The nanobody covers a patch of Gp47 protein where leucine and isoleucine side chains from neighbouring helices lie beside an exposed, partly acidic loop, with a lysine at another edge of the site. Everything said here about structure and binding comes from computation, and none of it has been measured. Residues are numbered sequentially along each chain, not by an antibody numbering scheme.

Target sequence: MNLEEVKESRLNELEKKYKPIIEAYNDTVEMVNSIEIKDNDSIDIIICKLYILTNNVNVTLKLLSKSEYRINNRKVNSSDISEILNSISKKETNQIKAFAKKQFLNNKKKSIKLC

Starting nanobody: QVQLVESGGGLVQAGGSLRLSCAASGRTLSILAMGWFRQAPGKEREIVGAIEEIIGSTYYADSVRGRVTISRDYAQNTVYLQMNSLKPEDTAVYYCAAASRFNPRRYSEPSFYNYWGQGTQVTVSS

The predicted pose of the binder on its target:
Amino acid sequence: MNLEEVKESRLNELEKKYKPIIEAYNDTVEMVNSIEIKDNDSIDIIICKLYILTNNVNVTLKLLSKSEYRINNRKVNSSDISEILNSISKKETNQIKAFAKKQFLNNKKKSIKLC
Amino acid sequence: QVQLVESGGGLVQAGGSLRLSCAASGRTLSILAMGWFRQAPGKEREIVGAIEEIIGSTYYADSVRGRVTISRDYAQNTVYLQMNSLKPEDTAVYYCAAASRFNPRRYSEPSFYNYWGQGTQVTVSS
């Protein structure tokens, strides 16, 4: 194998390793920059948008708590947020819900240790 | 819809202090950033400072650096602008603004903000 073939192989390895990471970064930045909470957004859409912005269920809860928002005449808790995110189908077609679901599942994988 | 109501403006001597308040009501879940702007007669509206709602980071214009502080009362849905060492050039109508978008690079842009208060007059006499 000549030096040009070795170099090309190395560049291909770098692309396979880093290109998906770069694409995820760019997609996430575009999503985050595009988020606007609209007057007619449902609460589950608002929760998804906030989760995308914060990447954290507890920070999302903190933001909801500043607004007197209630579920079933009680204060929202972190289980309500997790349940909403869990209930989103993996085949969801709404772009906001789908992105929030993917982010939620990725964070669950990070918290699970393989033993 | 979000409604913003400013208060605390008035006449103050140079070197004095004022605290402006902005009470938010309505669908406040929409608010991701809040800012204070001011407009002197014959001038364009300019940023004074802003606070984003995610982690509470603040931004201040260079013209007021070290003299103003933005703070938040989440229980009352109110943002404050504490102004110290006031100068005659601080005389302006001060506006509270809120954005339903998140973009830290745009907090100084009036067009970034969706909701505006009516303004409160601050007059600093020499």
């Amino acid at each position: 194998m000549n030096l040009e073939e070795v170099k090309e192989s190395r560049l291909n390895e770098l692309e396979k390793k880093y290109k998906p990471i770069i694409e995820a970064y760019n997609d996430t930045v575009e999503m985050v920059n595009s988020i606007e909470i609209k007057d007619n957004d449902s609460i589950d859409i608002i929760i998804c948008k906030l989760y995308i912005l914060t990447n954290n269920v507890n920070v999302t809860l903190k933001l909801l708590s500043k607004s007197e928002y209630r579920i079933n005449n009680r204060k929202v808790n972190s289980s309500d947020i997790s349940e909403i995110l869990n209930s989103i189908s993996k085949k969801e077609t709404n772009q906001i819900k789908a992105f929030a679901k993917k982010q939620f599942l990725n964070n669950k994988k990070k918290s699970i240790k393989l033993c | 819809q979000v409604q913003l109501v400013e208060s605390g403006g008035g006449l103050v001597q140079a070197g004095g202090s004022l605290r402006l308040s902005c009470a938010a009501s309505g669908r406040t879940l929409s608010i991701l950033a809040m800012g204070w702007f001011r407009q002197a007669p014959g001038k364009e509206r300019e940023i004074v400072g802003a606070i984003e709602e995610i982690i509470g980071s603040t931004y201040y214009a260079d013209s007021v650096r070290g003299r103003v502080t933005i703070s938040r009362d989440y229980a009352q849905n109110t943002v404050y602008l504490q102004m110290n060492s006031l100068k005659p050039e601080d005389t302006a109508v001060y506006y509270c603004a809120a954005a339903s978008r998140f973009n830290p690079r745009r907090y100084s842009e009036p067009s970034f903000y969706n909701y505006w208060g009516q303004g409160t007059q601050v007059t600093v006499s020499s």

In the starting model, CDR1 lies across the hydrophobic surface: Leu29 rests against the target's Ile46, Leu64 and Ser67, Ser30 against its Ile37, and Leu32 against its Ile37 and Leu53. Ile54 of CDR2 and Phe102 of CDR3 also reach target Leu53. The binder's Arg27, Ser100, Arg101, Asn114 and Tyr115 meet the target loop that runs from Glu36 to Asp41. The target's Lys66 forms a salt bridge with binder Glu53 and a hydrogen bond with the backbone of Ile31, though it also lies near the like charge of framework Arg72. Each trial mutates the current lead, initially this design, and is compared with it.

The first trial, p.Arg27Lys/p.Asn103Leu/p.Tyr115Arg, is predicted to bind more tightly. In CDR1, Lys27 keeps the arginine's hydrogen bonds to the backbone of target Asp39 and Asp41, but not the one to Lys38. In CDR3, Leu103 settles against the target's Asn33, which the asparagine only grazed, and Arg115 turns a hydrogen bond with target Asp39 into a salt bridge. Binder Asn114 loses its bond to target Glu36. A positive charge beside an acidic loop and fuller packing at the rim are both plausible gains, though their shares cannot be separated. All three mutations enter the current lead.

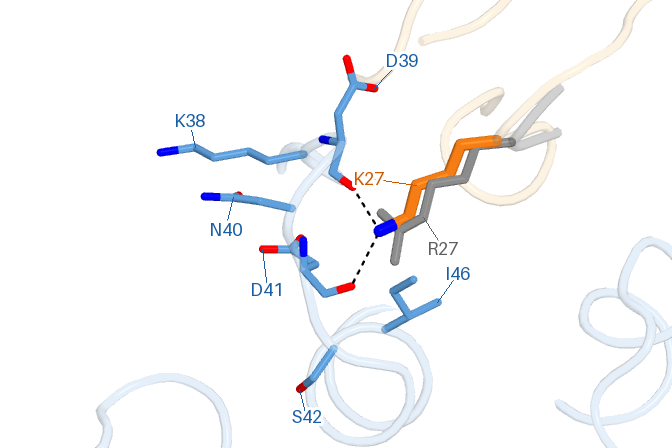
The p.Arg27Lys site beside target Lys38, Asp39 and Asp41, with the old side chain in gray, the new one in orange and target residues in blue. The close-ups each come from a single predicted structure, whose polar contacts are dashed; some don't hold up in repeat predictions, and the text doesn't count them.

With p.Lys27Arg/p.Leu32Ile, both in CDR1, predicted affinity is much lower. The model cannot place this variant reliably, so there are no new contacts to inspect. In the current lead, Lys27 holds the target's acidic loop and Leu32 leans on its Ile37. Because arginine at 27 was compatible with the starting pose, suspicion falls more on Ile32, whose branch near the backbone may fit poorly, but that mutation is not tested alone. Neither is kept.

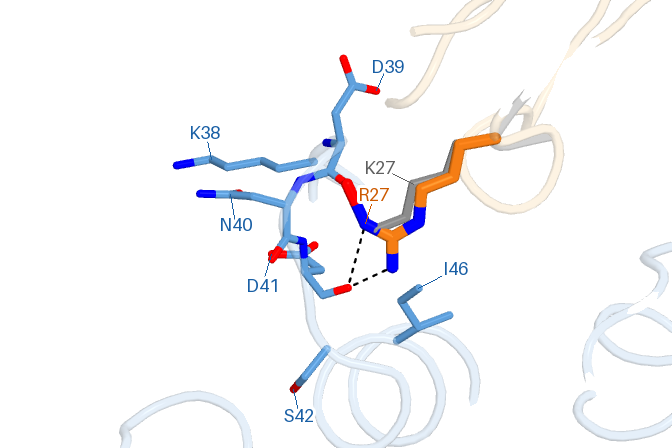
The p.Lys27Arg site, shown with the target segment from Lys38 to Ser42 and with Ile46.

Another CDR1 pair, p.Thr28Leu/p.Met34Val, is expected to enhance affinity. The backbone of Thr28 was hydrogen-bonded to target Lys66, whereas Leu28 only brushes that lysine in this model, and binder position 34 has no consistent target contact as either methionine or valine. The contacts do not explain the gain, which might come from a change in how the loop is supported. Both mutations are carried forward.

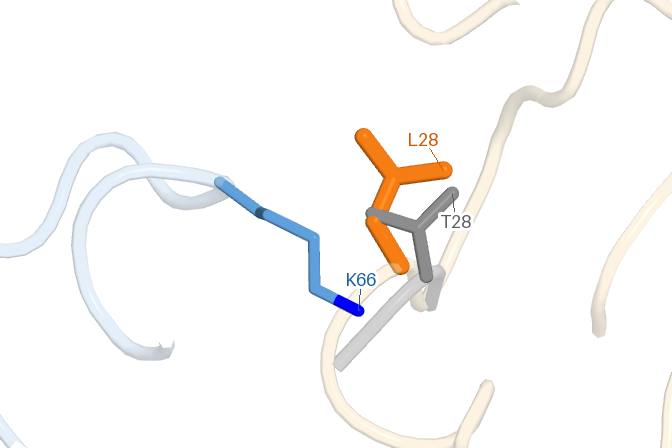
The p.Thr28Leu site next to the target's Lys66.

The variant p.Lys27Asn/p.Ile54Lys is predicted to bind far more weakly, and no dependable pose emerges. Asparagine is shorter than lysine and uncharged, so it may be unable to hold the backbone of target Asp39 and Asp41. In CDR2, a lysine replaces the isoleucine that packed against target Leu53, which would put a charge on a nonpolar surface. Either could be responsible, and the current lead stays.

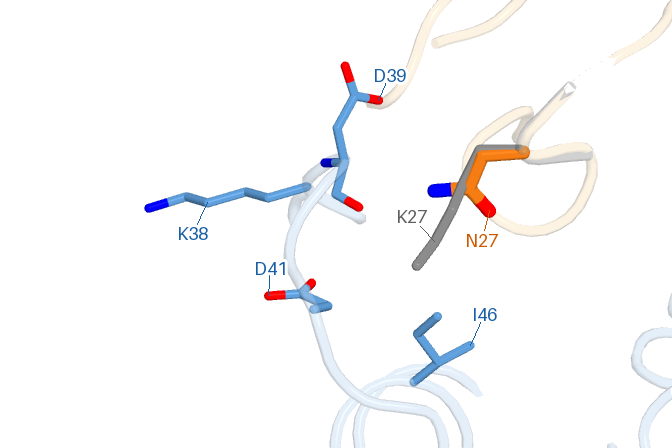
The p.Lys27Asn variant laid onto the earlier design's pose, near target Lys38, Asp39, Asp41 and Ile46.

For p.Ser30Val/p.Phe102Met, the modelled interface deteriorates sharply. Val30 in CDR1 keeps the serine's contact with target Ile37 and adds Leu50, while Met102 in CDR3 meets target Leu53 as the phenylalanine did. The pose shifts, however. Binder Leu28 gains packing on target Tyr69, Tyr74 on target Lys66, and Ser100 gains a hydrogen bond to the backbone of target Ile37, but Lys27 lets go of Asp39 and Asp41 altogether. The added contacts seem a poor exchange for that hold on the acidic loop. Which mutation moves the binder is unclear, and both are dropped.

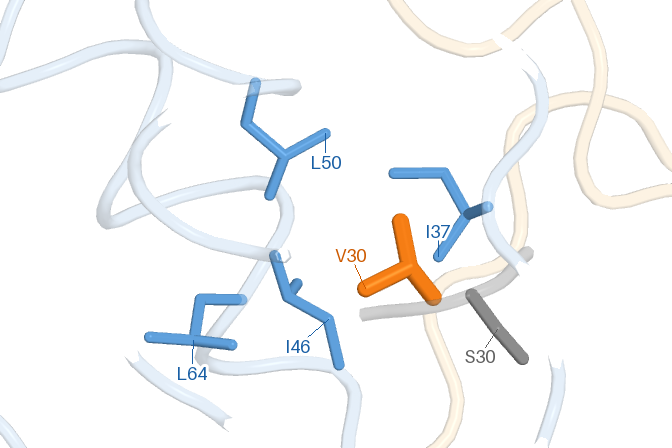
The p.Ser30Val site among target Ile37, Ile46, Leu50 and Leu64, with the old binder laid onto the new pose.

The combination p.Ile31Ala/p.Ser100Gly/p.Arg101His is expected to reduce affinity greatly. Ala31 in CDR1 no longer makes the backbone hydrogen bond to target Lys66. In CDR3, Gly100 keeps the main-chain pairing with target Ile37 but has no hydroxyl to offer Glu36, and His101 still lies against Glu36, with little of arginine's positive charge. Binder Lys27 and Leu29 pick up target Tyr69, and Lys27 gains a bond from its own backbone to Asp39, but they lose Asp41 and Leu64 respectively. Polar anchors seem to loosen on both sides of the site at once. The current lead is unchanged.

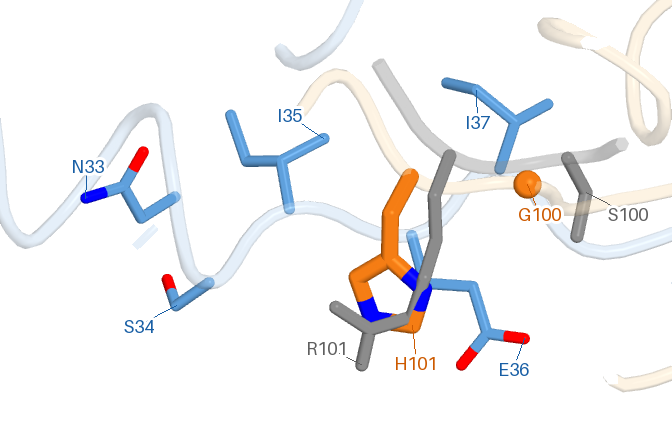
The p.Ser100Gly and p.Arg101His sites along the target stretch from Asn33 to Ile37.

Predicted affinity is far lower for p.Leu29Tyr/p.Glu53Leu, which the model cannot dock with confidence. Leu29 of CDR1 is nested among the target's Ile46, Leu64, Lys66 and Ser67, where a tyrosine ring may be too large. Leucine at 53 in CDR2 cannot make the salt bridge to target Lys66, and could leave that lysine's closeness to binder Arg72 uncompensated. Neither mutation is retained.

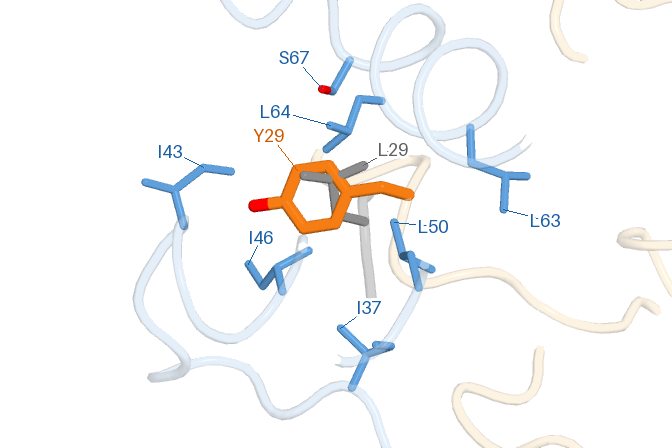
The p.Leu29Tyr site, with target residues including Ile46, Leu50, Leu63, Leu64 and Ser67.

The CDR1 variant p.Leu29His/p.Ile31Gly is predicted to bind much more weakly. It too lacks a trustworthy pose. Histidine brings a polar ring to the largely aliphatic surface that held Leu29. Glycine could in principle preserve the backbone bond from position 31 to target Lys66, but its flexibility may unsettle the loop, and that bond was already absent from the variant carrying Ala31. The current lead stands.

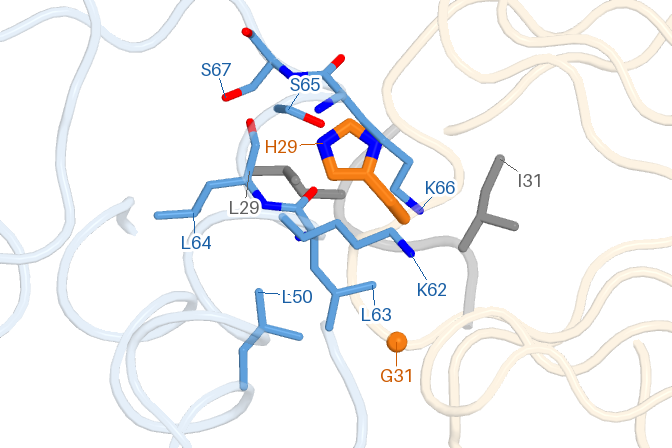
The p.Leu29His/p.Ile31Gly variant laid onto the earlier design's pose, beside target Leu50 and the segment from Lys62 to Ser67.

With p.Lys27Gly/p.Leu29Tyr/p.Ile31Phe, the modelled interface deteriorates severely. No credible placement is found. Glycine removes the side chain that reached target Asp39 and Asp41, while aromatic rings replace the aliphatic CDR1 residues near target Leu64 and Lys66. Every variant with a ring at 29 has lost its pose, which suggests that leucine's shape matters, although each carried other mutations. This set is discarded.

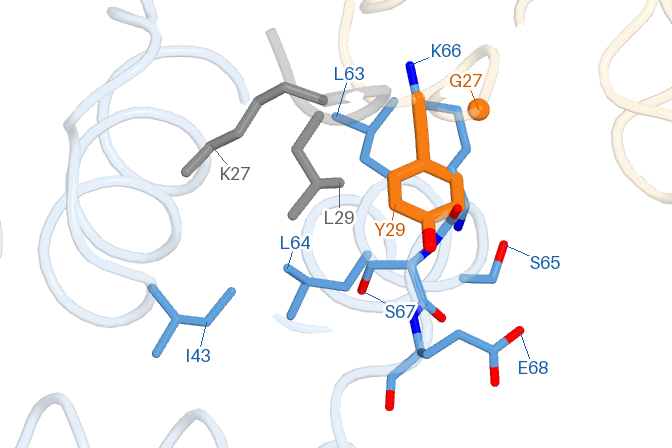
The p.Lys27Gly and p.Leu29Tyr sites, with the variant laid onto the earlier design's pose near target Ile43 and Leu63 to Glu68.

In CDR3, p.Arg101Leu/p.Leu103Asn is expected to reduce affinity substantially. Leu101 still touches target Glu36 but cannot complement its charge, and Asn103, the starting residue, gives up the packing on target Asn33. Binder Phe102 gains contact with target Val32 and a main-chain hydrogen bond with Ile35, evidently without making up the difference. The lost charge, the lost packing or both may be the cause. The current lead keeps Arg101 and Leu103.

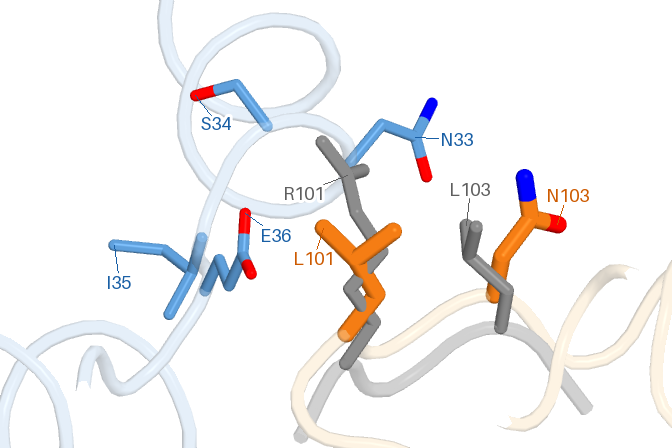
The p.Arg101Leu and p.Leu103Asn sites facing target Asn33, Ser34, Ile35 and Glu36.

The neighbouring CDR3 mutations p.Ser100Asp/p.Arg101Lys give a much lower predicted affinity. The model settles on no reliable pose. Ser100 hydrogen-bonds to target Glu36 while its backbone pairs with Ile37, so an aspartate here would probably press one carboxylate against another. Lys101 preserves the positive charge and looks the milder change, though the trial does not separate them. Both are left behind.

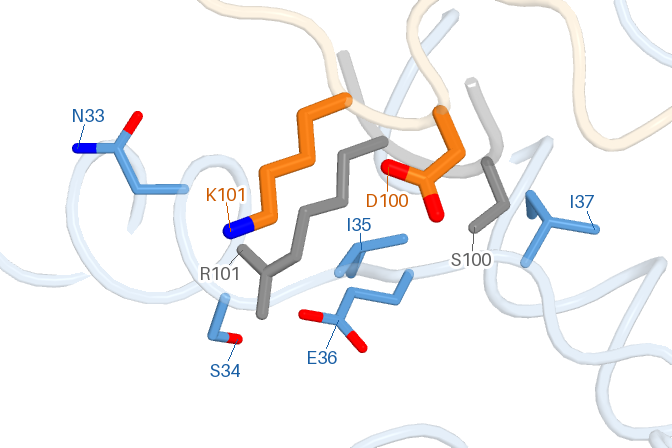
The p.Ser100Asp and p.Arg101Lys sites beside the target's Glu36, Ile37 and preceding residues.

The pair p.Leu32Tyr/p.Ser100Asp is predicted to bind far more weakly. Its placement is again uncertain. Aspartate at 100 gives the same result with Arg101 intact, which is consistent with repulsion from target Glu36. Yet Tyr32 could also crowd target Ile37, where the CDR1 leucine packed, so the aspartate cannot take all the blame. The current lead remains.

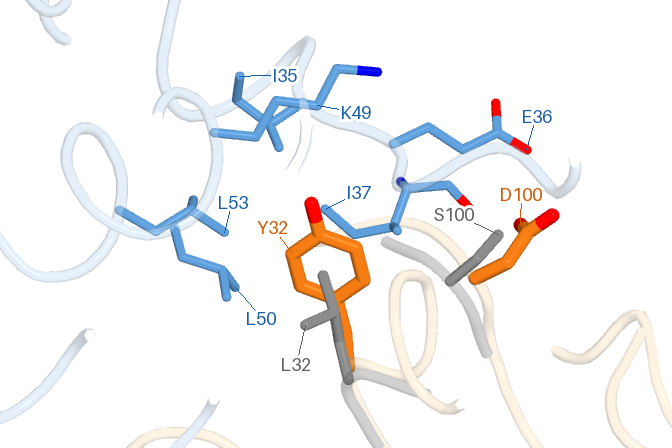
The p.Leu32Tyr/p.Ser100Asp variant laid onto the earlier design's pose, near target Glu36, Ile37, Leu50 and Leu53.

For p.Ser30Thr/p.Glu52Asp, predicted affinity is higher. Thr30 in CDR1 packs against target Ile37 as the serine did, and position 52 in CDR2 makes no lasting target contact with either acid. Binder Lys27 loses its bond to target Asp41 but keeps Asp39. The contacts offer no clear reason for the gain. Threonine may add a little nonpolar surface while keeping the hydroxyl that Val30 lacked, but Asp52 could equally act from within the binder. Both mutations join the current lead.

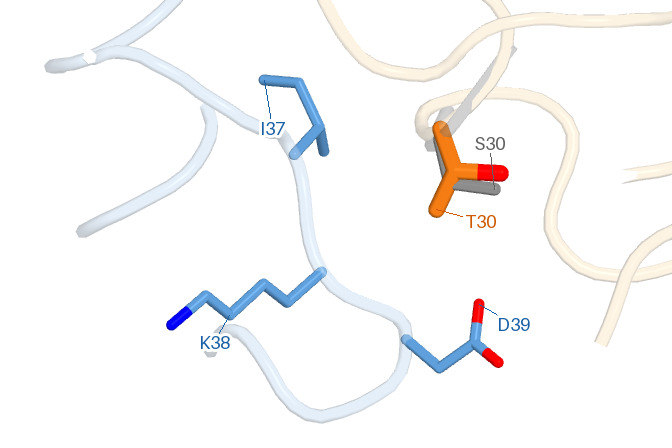
The p.Ser30Thr site next to target Ile37, Lys38 and Asp39.

The modelled interface deteriorates markedly with p.Lys27Ser/p.Glu53Tyr/p.Ser100Tyr. The variant cannot be positioned with confidence, and each mutation, one in each CDR, disturbs a polar anchor. Ser27 is probably too short to reach target Asp39, Tyr53 has no charge to pair with target Lys66, and Tyr100 puts a bulky ring where a small side chain approached target Glu36. None is adopted.

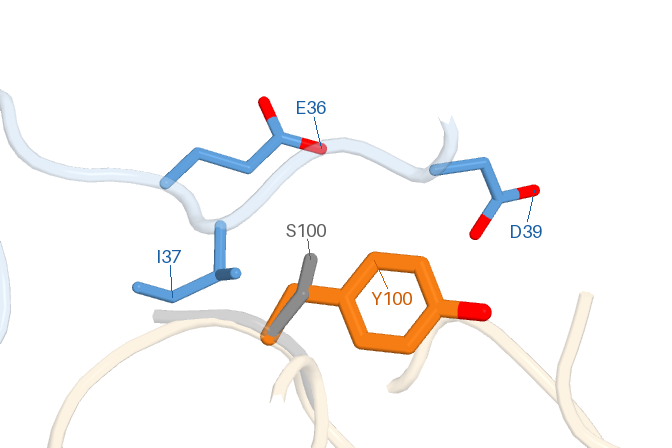
The p.Ser100Tyr site, with the variant laid onto the earlier design's pose beside target Glu36, Ile37 and Asp39.

The CDR3 pair p.Arg101Val/p.Leu103Ile is expected to reduce affinity by a large margin. In the current lead, Arg101 both packs against target Glu36 and forms a salt bridge with it; valine keeps only the packing. Ile103 fails to hold leucine's contact with target Asn33. Across the site, binder Leu28 loses a backbone hydrogen bond to target Lys66 that the current lead shows, and Leu29 loses its packing there. As in the earlier trial at 101 and 103, charge and rim packing disappear together, so their roles remain entangled. The variant is set aside.

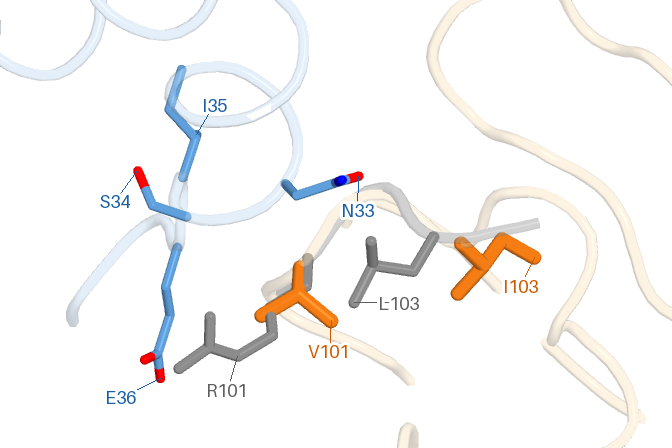
The p.Arg101Val and p.Leu103Ile sites opposite the target segment from Asn33 to Glu36.

The best design overall is the lead that emerges from the p.Ser30Thr/p.Glu52Asp trial. It differs from the start by p.Arg27Lys/p.Thr28Leu/p.Ser30Thr/p.Met34Val/p.Glu52Asp/p.Asn103Leu/p.Tyr115Arg and is predicted to bind much more tightly, although confidence in its modelled interface is only moderate.

Final nanobody: QVQLVESGGGLVQAGGSLRLSCAASGKLLTILAVGWFRQAPGKEREIVGAIDEIIGSTYYADSVRGRVTISRDYAQNTVYLQMNSLKPEDTAVYYCAAASRFLPRRYSEPSFYNRWGQGTQVTVSS

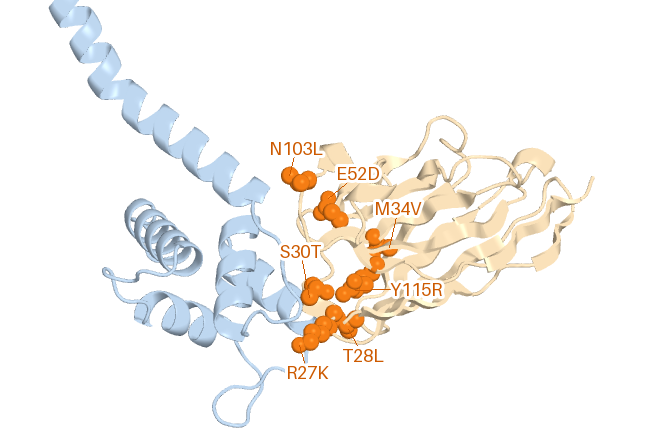
The whole final complex, with the target in pale blue, the binder in pale orange and the side chains that differ from the start as orange spheres.

For this target, the predictions favor a hydrophobic core held between charged anchors, bearing in mind that no mutation was tested alone. The core uses aliphatic CDR1 side chains, with Leu29 against the target's Ile46 and Leu64, and Leu32 and the small Thr30 against its Ile37, while binder Ile54 and Phe102 cover target Leu53. The acidic loop is best met by long, positive side chains: Lys27 and Arg115 for target Asp39, and Arg101 for Glu36. Next to these, Ser100 supplies a small hydrogen-bonding group, and Leu103 packs on target Asn33. The target's Lys66 calls for an acid, Glu53, together with the CDR1 backbone at Leu28 and Ile31.

The models argue against rings at binder positions 29 and 32, short neutral residues at 27, replacing Ile31, losing the acid at 53 and putting a charge at 54. They also disfavor an acidic, bulky or missing side chain at 100 and the loss of charge at 101. Even isoleucine for leucine, at 32 or 103, appears only in variants with much lower predicted affinity. Mutations at 34 and 52, which have no steady hold on the target, accompany predicted gains, while the variant that adds hydrophobic contacts at the price of its grip on Asp39 is predicted to bind far more weakly.